Side-chain changes in an antibody Fv against a putative DNA-binding protein

The target is a putative DNA-binding protein from Hyphomicrobiales: MQTINWNKAAIRKVSVRLDGHATSFSLEQPFLDILKTMAQNRKIAFARLVAQIDESRPAHINLSSALRLAVLESLTKHIASPAVNH

The starting Fv is: VH: QVQLVQSGAEVKKPGASVKVSCKASGYTFNGPAMHWVRQAPGQGLEWMGHIGPNRNYIKYAPRLQDRVTMTRDTSTSTVYMELSSLRSEDTAVYYCARPNDINDEDPGPFAYWGQGTTVTVSS VL: DVVMTQSPLSLPVTLGQPASISCKSSQSLQDEDGYNDLNWFQQRPGQSPRRLIYNASYRSSGVPDRFSGSGSGTDFTLKISRVEAEDVGVYYCMQDLETPYTFGQGTRLEIK

The predicted pose of the binder on its target:
């Protein structure tokens, strides 16, 4: 197991805008990096990915938690269904 | 597989209301917002609005906002669109549509469409 | 509202020949990350619409490579390199940059 880089533990406050809607959240940089990669792979704007996750979350799940869970699900998808090409 | 199955055709009189249902079958009903789009006979497509679990993503087209109401029932994986004070120009095929889930490989808007519900408004 | 204008509205094409459909928006469709929020849909007779292209140029899964999208800002084009019989239908552009989302008037493609 790689040593955790604790310098990346800092929480970043981010704002995005979509459809005239301002949405703010706070995440650690590694989660932001993976979310940006997810948006890039889907060929959509980062703000649109965040909006898609935000619009799908239940009211009792805050946005930062939904975003971390989306990252976790993306990563565990590869573990649960490993492809020969990966 | 995501499938969107809509309720059957309706015939209504002017001034009445109609409520069309759209049932999602698939893994994540709590996924993206559901949109409604209508198409009058021989005409183009008109976006009517969308509804998601997050209230910030409930929005109606301004032309229809005083007559349209969208609701969700998560226990049945169903979204409803209700249009009131019906007029003859509301005669159309009504579609539900949604973007891909965040986990789907085929990104972008309106990847999935229902089969359409014909609503006829006549006296 | 963003106005979407398609031309031509009627497009008769000889089988096997190319086809081209124009879509113009009343304002730029470019978002913060540089993607153009312009999509193309095909509606075959009697069917629901089917998405062909998203973000101006990206082909949806299962769409034949004879379909391509291009353009940026306010000017966009859908091309079919060689029209086939199953391509008959109406083609719509749509913007999803901001609500209300809006469609072009449609282009009816027919085999002559």
């Amino acid at each position: 197991m790689q040593t955790i880089n604790w310098n990346k533990a800092a929480i970043r406050k981010v704002s995005v805008r979509l459809d005239g809607h301002a949405t703010s959240f706070s995440l650690e940089q590694p989660f932001l990096d993976i979310l940006k990669t997810m948006a890039q792979n889907r060929k959509i704007a980062f703000a649109r990915l965040v909006a898609q996750i935000d619009e799908s979350r239940p009211a009792h799940i805050n946005l930062s938690s939904a975003l971390r869970l989306a990252v976790l699900e993306s990563l565990t998808k590869h573990i649960a269904s490993p492809a020969v090409n990966h | 597989q995501v499938q969107l199955v809509q309720s059957g055709a309706e015939v209504k009189k002017p001034g009445a209301s109609v409520k069309v249902s759209c049932k999602a079958s698939g893994y994540t009903f709590n996924g993206p917002a559901m949109h409604w789009v209508r198409q009058a006979p021989g005409q183009g497509l008109e976006w009517m609005g969308h509804i998601g679990p997050n209230r910030n993503y409930i929005k109606y087209a301004p032309r229809l906002q005083d007559r349209v109401t969208m609701t969700r029932d998560t226990s049945t994986s169903t979204v409803y669109m209700e249009l009131s004070s019906l007029r003859s120009e509301d005669t159309a095929v009504y579609y539900c549509a949604r973007p891909n889930d965040i986990n789907d490989e085929d990104p972008g808007p309106f990847a999935y469409w229902g089969q359409g519900t014909t609503v006829t408004v006549s006296s | 509202d963003v106005v979407m204008t398609q031309s031509p509205l009627s497009l008769p094409v000889t089988l096997g020949q190319p086809a081209s459909i124009s879509c113009k928006s009343s304002q730029s469709l470019q978002d913060e990350d540089g993607y153009n929020d312009l999509n193309w849909f095909q509606q075959r007779p009697g069917q629901s619409p089917r998405r062909l292209i998203y973000n101006a140029s990206y082909r949806s899964s299962g769409v034949p490579d004879r379909f391509s999208g291009s353009g940026s800002g306010t000017d966009f084009t859908l091309k079919i390199s060689r029209v086939e019989a199953e391509d008959v239908g109406v083609y719509y552009c749509m913007q999803d940059l901001e609500t209300p989302y809006t469609f072009g008037q449609g282009t009816r493609l027919e085999i002559k």

Residues are numbered sequentially along each chain, not by an antibody scheme. Antibody residues carry VH or VL, and residues without a prefix belong to the target. All structures and binding outcomes here are computed estimates, and none has been measured.

The site is largely helical. In the starting model, CDR-H2 lies against D54, E55 and S56, while CDR-H3 hydrogen-bonds to R42 through its backbone and reaches E73 and K77. CDR-L1 covers the loop from K43 to A45, and VL D37 and VL D96 form salt bridges with R48. Each step modifies the running best, initially the starting Fv, and is compared with it.

1. VH E105W puts tryptophan at a CDR-H3 position where glutamate has no consistent target contact. The change seems not to matter for predicted binding and is not kept. The tryptophan only grazes R42, so its large ring probably buries little useful surface.

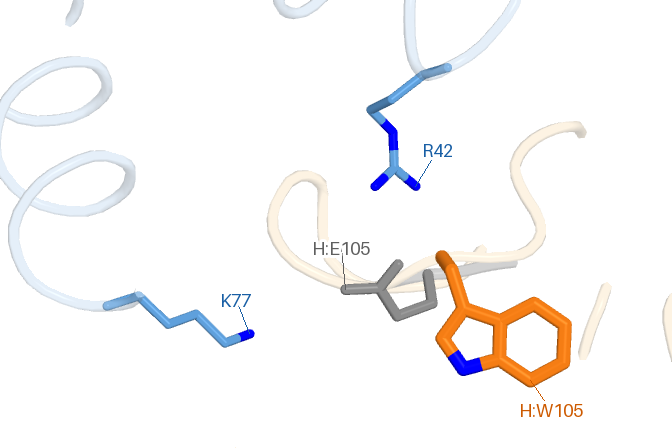
VH E105W beside target R42 and K77, with the old side chain gray, the new one orange and target residues blue. Here and below, any dashes link polar atoms that lie close in one sampled model; some don't hold up in repeat predictions, and the text doesn't count them.

2. VL D33S shortens a CDR-L1 aspartate that rests on A45 and hydrogen-bonds to the F46 backbone. Following this change, the Fv is expected to bind about as tightly as the running best, which stays in place. Serine makes the same contacts, although VL Y35 loses touch with A45. A small polar group appears sufficient here, with or without a charge.

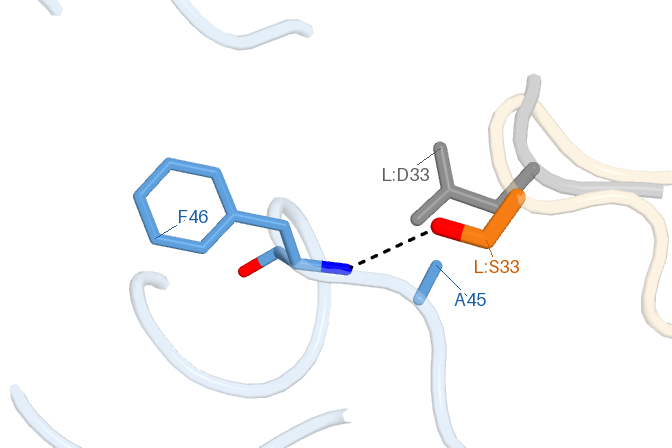
VL D33S beside target A45 and F46.

3. VH N103Y and VL Y35E come together. The CDR-H3 asparagine lies against E73 and hydrogen-bonds to it, with its backbone bonding to K77, while the CDR-L1 tyrosine covers K43, I44 and A45. The pair is predicted to weaken binding and is dropped. The variant cannot be placed reliably on the target, and this step alone cannot tell which change is responsible.

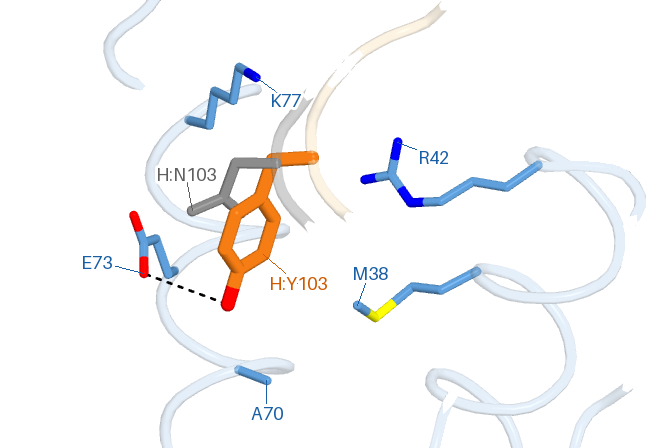
VH N103Y among target M38, R42, A70, E73 and K77.

4. VH N54D alters a CDR-H2 asparagine that hydrogen-bonds to the backbone of target D54 and touches E55. Alongside it, VL Y54H replaces a framework tyrosine that skims R42 and K43. Swapping in both is expected to leave a weaker binder, so neither is kept. The modelled arrangement is uncertain. Aspartate may be repelled by the acidic D54 and E55, but the histidine could also contribute.

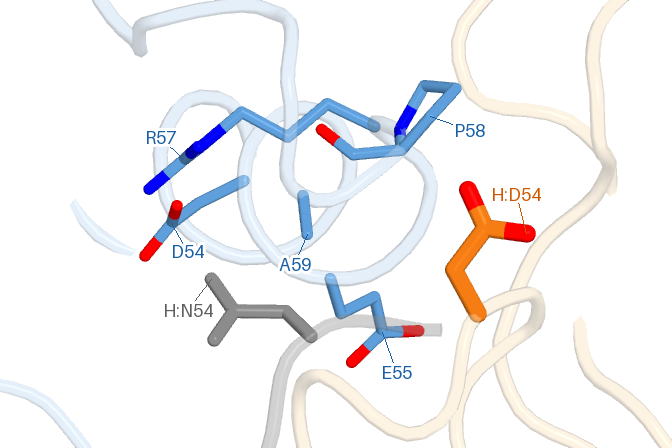
VH N54D, overlaid on the earlier design's pose, near target D54, E55, R57, P58 and A59.

5. VL Y35E now comes alone, removing the ring that lies across K43, I44 and A45. It seems to hurt predicted binding and is discarded. No dependable model shows the new contacts, but glutamate is plausibly a poor substitute for a broad aromatic face on this loop. This change could account for the loss in step 3, leaving the effect of VH N103Y unknown.

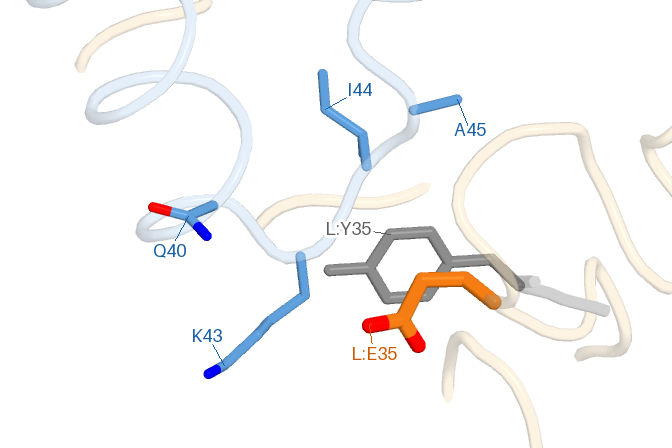
VL Y35E beside target Q40, K43, I44 and A45.

6. VL D33I places a branched hydrocarbon where aspartate meets A45 and the F46 backbone. With this change, the Fv is predicted to bind less tightly, and aspartate stays. The variant's position on the target is unclear. Since serine is tolerated, a likely reason is that isoleucine is bulkier and has no side-chain oxygen to bond with that backbone.

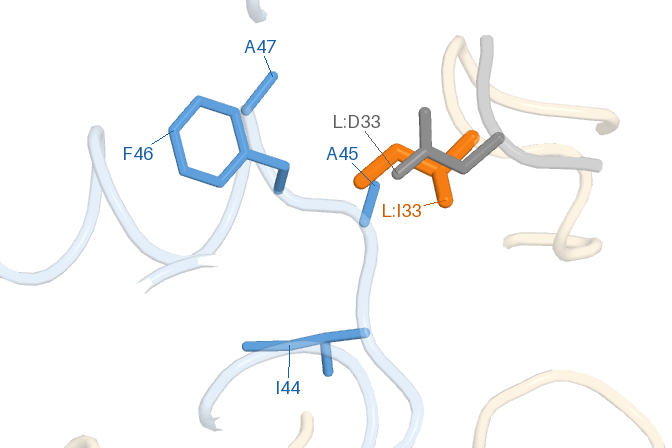
VL D33I, overlaid on the earlier design's pose, near target I44, A45, F46 and A47.

7. VH Y57S removes a CDR-H2 tyrosine that lies over A51, D54 and E55 and hydrogen-bonds to D54, while VL D33M replaces the aspartate at A45 and F46. The calculation predicts weaker binding, and both are set aside. It yields no trustworthy view of the contacts. Losing the ring in VH or the short polar side chain in VL could each explain the result.

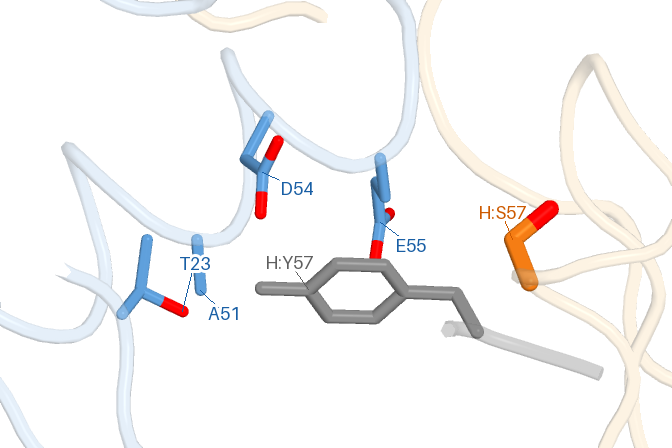
VH Y57S, overlaid on the earlier design's pose, near target T23, A51, D54 and E55.

8. VH P107D replaces a CDR-H3 proline that leans against R42. Swapping in aspartate is expected to give a weaker binder, so proline remains. An acid beside arginine might look attractive, but the model settles on no reliable complex. Possibly the charge is costly to bury here, or it disturbs a loop that is already rich in acids.

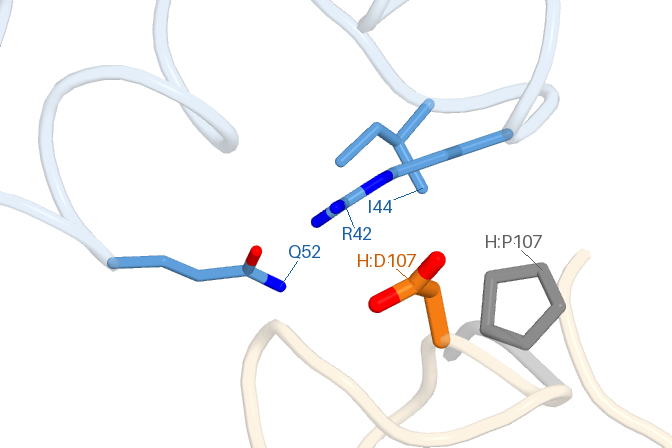
VH P107D beside target R42, I44 and Q52.

9. VH Y57L exchanges the tyrosine on A51, D54 and E55 for leucine, and VL E32I replaces a CDR-L1 glutamate in marginal contact with R17. Together they seem to hurt predicted binding and are not retained. The new contacts are uncertain. Leucine lacks tyrosine's flat face and hydroxyl, which offers an explanation, though its effect is not separated from that of the VL change.

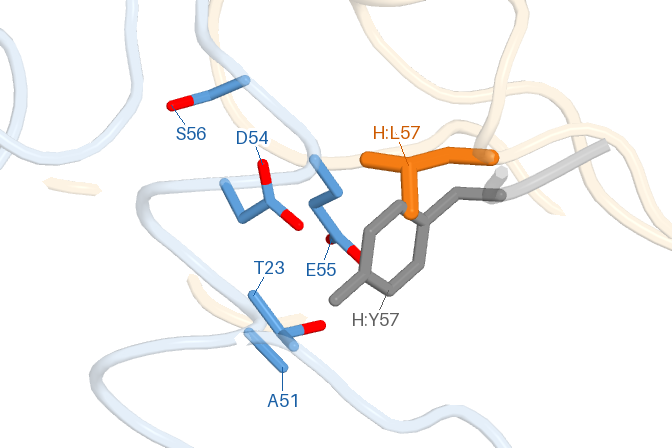
VH Y57L, overlaid on the earlier design's pose, near target T23, A51, D54, E55 and S56.

10. VH G52A adds a methyl group to a CDR-H2 glycine that hardly reaches E55. Following this change, the Fv is predicted to bind more tightly and becomes the running best. Alanine now sits against E55, taking over from VH P53. The backbones of VH G31 and VL T99 gain hydrogen bonds to S56 and D19 respectively, while VL Y101 loses its bond to D19. The methyl probably fills a small gap and may also steady the loop.

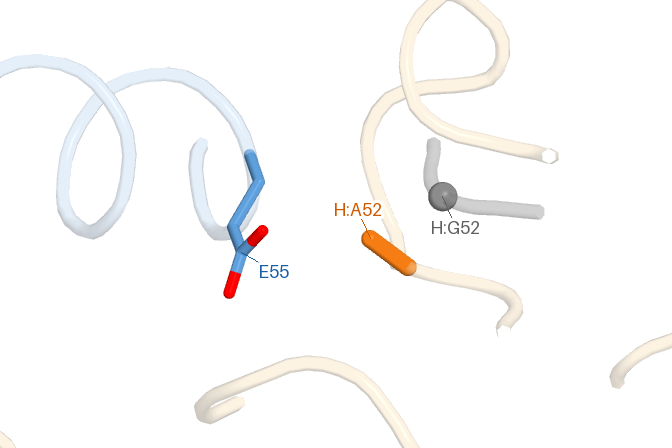
VH G52A beside target E55.

11. VH Y57W enlarges the tyrosine, which now touches D54 and E55 and hydrogen-bonds to D54. With it, VH D104E lengthens a CDR-H3 residue whose backbone bonds to R42. The pair is predicted to strengthen binding, and both are carried forward. Tryptophan preserves the tyrosine's contacts and also reaches A51, and glutamate keeps the backbone bond to R42, although the VH A33 backbone loses its bond to E55. Broader coverage of the helix is a plausible cause, but neither change is tested alone.

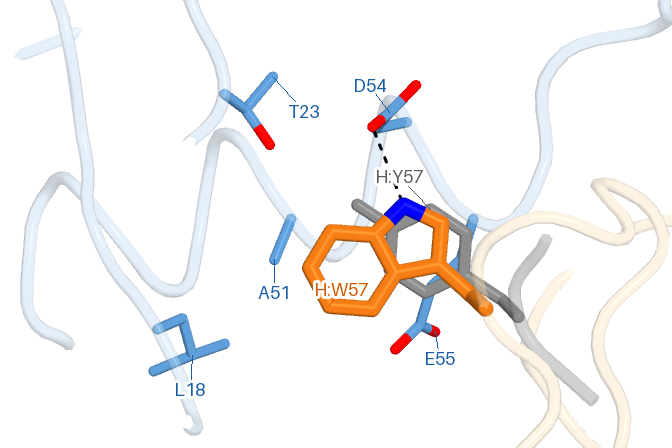
VH Y57W among target L18, T23, A51, D54 and E55.

12. VH P107A replaces the proline, which at this point rests on both R42 and I44. Swapping in alanine is expected to leave an about equally good binder, so the running best keeps proline. Alanine holds the contact with R42 but not with I44. Read with step 8, this suggests that being small and uncharged matters more here than having proline's ring.

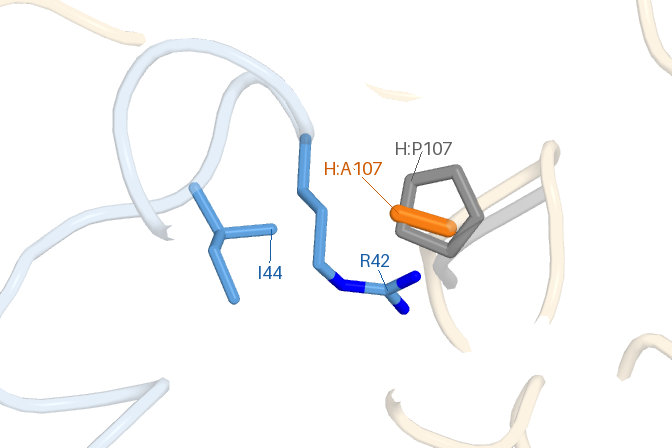
VH P107A beside target R42 and I44.

13. VH N103F puts phenylalanine in place of an asparagine that, in the running best, only brushes K77. It seems to help predicted binding and joins the running best. The ring settles against A70, E73 and S74, and the VH N100 backbone gains a hydrogen bond to Q52. The likely benefit is burial of this helix face, since even polar residues offer carbon atoms for a ring to lie on.

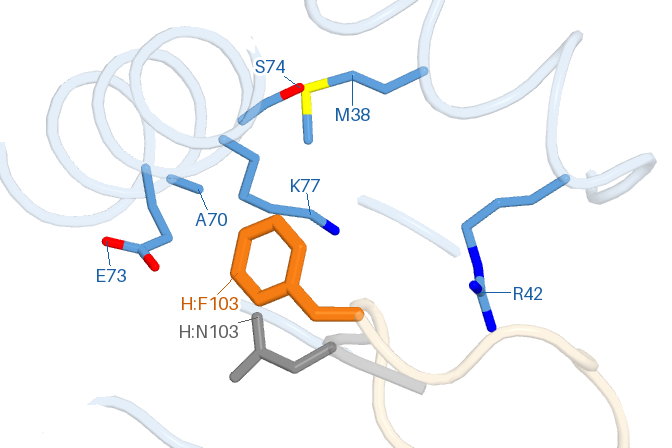
VH N103F among target M38, R42, A70, E73, S74 and K77.

14. VL L97I moves the branch point of a CDR-L3 side chain that lightly touches D19 and R48. After this change, the Fv is expected to bind about as tightly as the running best, and leucine stays. Isoleucine makes the same glancing contacts, so the position is probably too peripheral for this difference in shape to count.

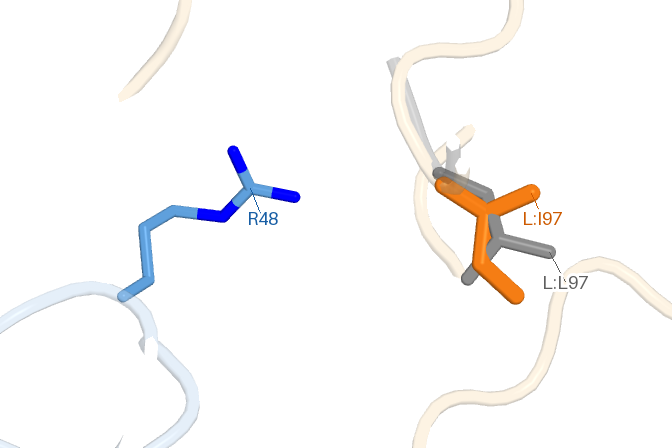
VL L97I beside target R48.

15. VH G31I adds bulk to a CDR-H1 glycine that just reaches S56. It comes with VH N54D, at an asparagine that now hydrogen-bonds to the side chain and backbone of target D54, rests on E55 and bonds to it backbone to backbone. The pair is predicted to weaken binding greatly and is rejected. Isoleucine finds no stable contact, and aspartate gives up the asparagine's bonds, merely skimming S56 through A59. VH W57 loses H21 and A51, and VH P53 loses S56. VH R55 gains a salt bridge with D54 but also presses against the like-charged R57. Repulsion from the acidic patch may displace CDR-H2, which would fit step 4, although neither step isolates VH N54D.

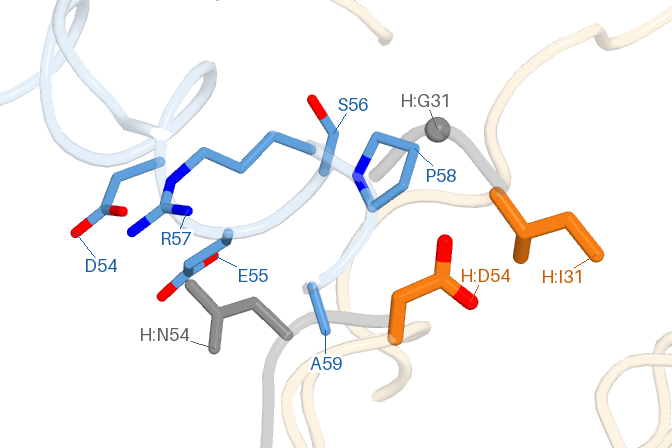
VH N54D and VH G31I near target D54, E55, S56, R57, P58 and A59.

16. VH W57Y restores tyrosine where tryptophan covers H21, A51, D54 and E55 and hydrogen-bonds to D54. VH E104A trims the glutamate whose backbone bonds to R42. Swapping in both is expected to leave a weaker binder, so neither is kept. Tyrosine holds D54 and E55 but not H21 or A51, and alanine only grazes R42. Hydrogen bonds from VH K59 to D19, VH N100 to Q52 and VH D106 to R42 disappear, while the backbones of VH G31 and VH A33 regain theirs to S56 and E55. The smaller ring, a shifted CDR-H3 or both may be responsible.

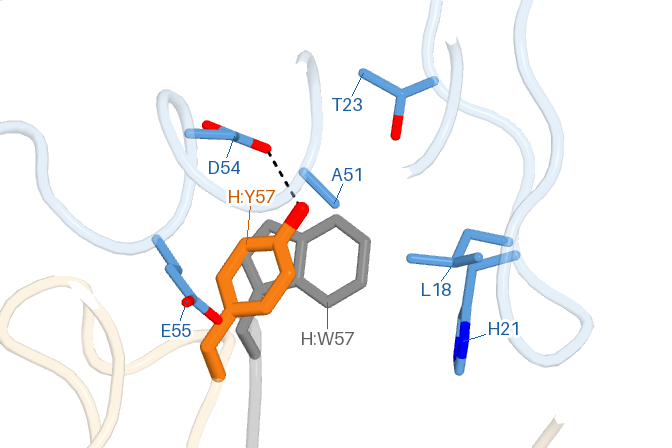
VH W57Y among target L18, H21, T23, A51, D54 and E55.

The best design of the series is the one from step 13. It carries VH G52A, VH Y57W, VH N103F and VH D104E with an unchanged VL. Its interface is modelled with confidence, and it is predicted to bind far better than the start.

Its sequence is: VH: QVQLVQSGAEVKKPGASVKVSCKASGYTFNGPAMHWVRQAPGQGLEWMGHIAPNRNWIKYAPRLQDRVTMTRDTSTSTVYMELSSLRSEDTAVYYCARPNDIFEEDPGPFAYWGQGTTVTVSS VL: DVVMTQSPLSLPVTLGQPASISCKSSQSLQDEDGYNDLNWFQQRPGQSPRRLIYNASYRSSGVPDRFSGSGSGTDFTLKISRVEAEDVGVYYCMQDLETPYTFGQGTRLEIK

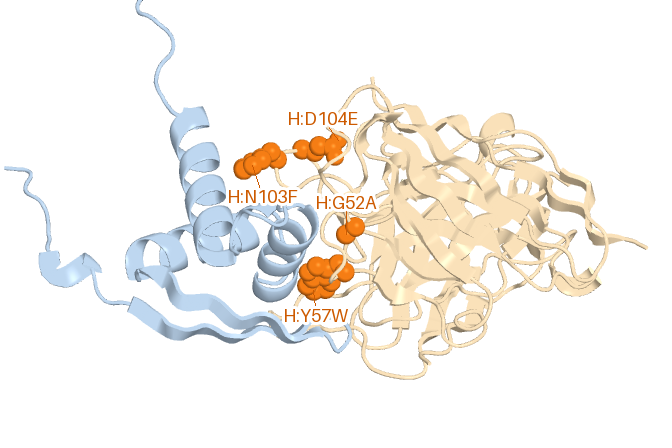
The whole final complex, with the target pale blue, the binder pale orange and side chains that differ from the start as orange spheres.

The predictions favor a binder that covers this target's helices closely while preserving its hydrogen bonds. Around the acidic D54 and E55, that means alanine at VH 52, a neutral amide at VH 54 and a large aromatic that can donate a hydrogen bond at VH 57. The evidence for the last two comes only from paired changes, and tryptophan's advantage is seen together with glutamate at VH 104. On the helix bearing A70, E73 and S74, phenylalanine is favored at VH 103. R42 is held mainly by the CDR-H3 backbone, with a small uncharged residue alongside at VH 107, while VH I102 lies against L49, Q52 and I53.

On the VL side, the predictions favor tyrosine at VL 35 over the K43 to A45 loop and a short polar side chain at VL 33 for the F46 backbone. The salt bridge from VL D37 to R48 is present in the final model, though no step tests it. The changes to avoid are an acid at VL 35 or VH 107, probably an acid at VH 54 or loss of the ring at VH 57, and a bulky hydrophobic residue at VL 33. At the fringe positions VH 105 and VL 97, the changes tried make little predicted difference.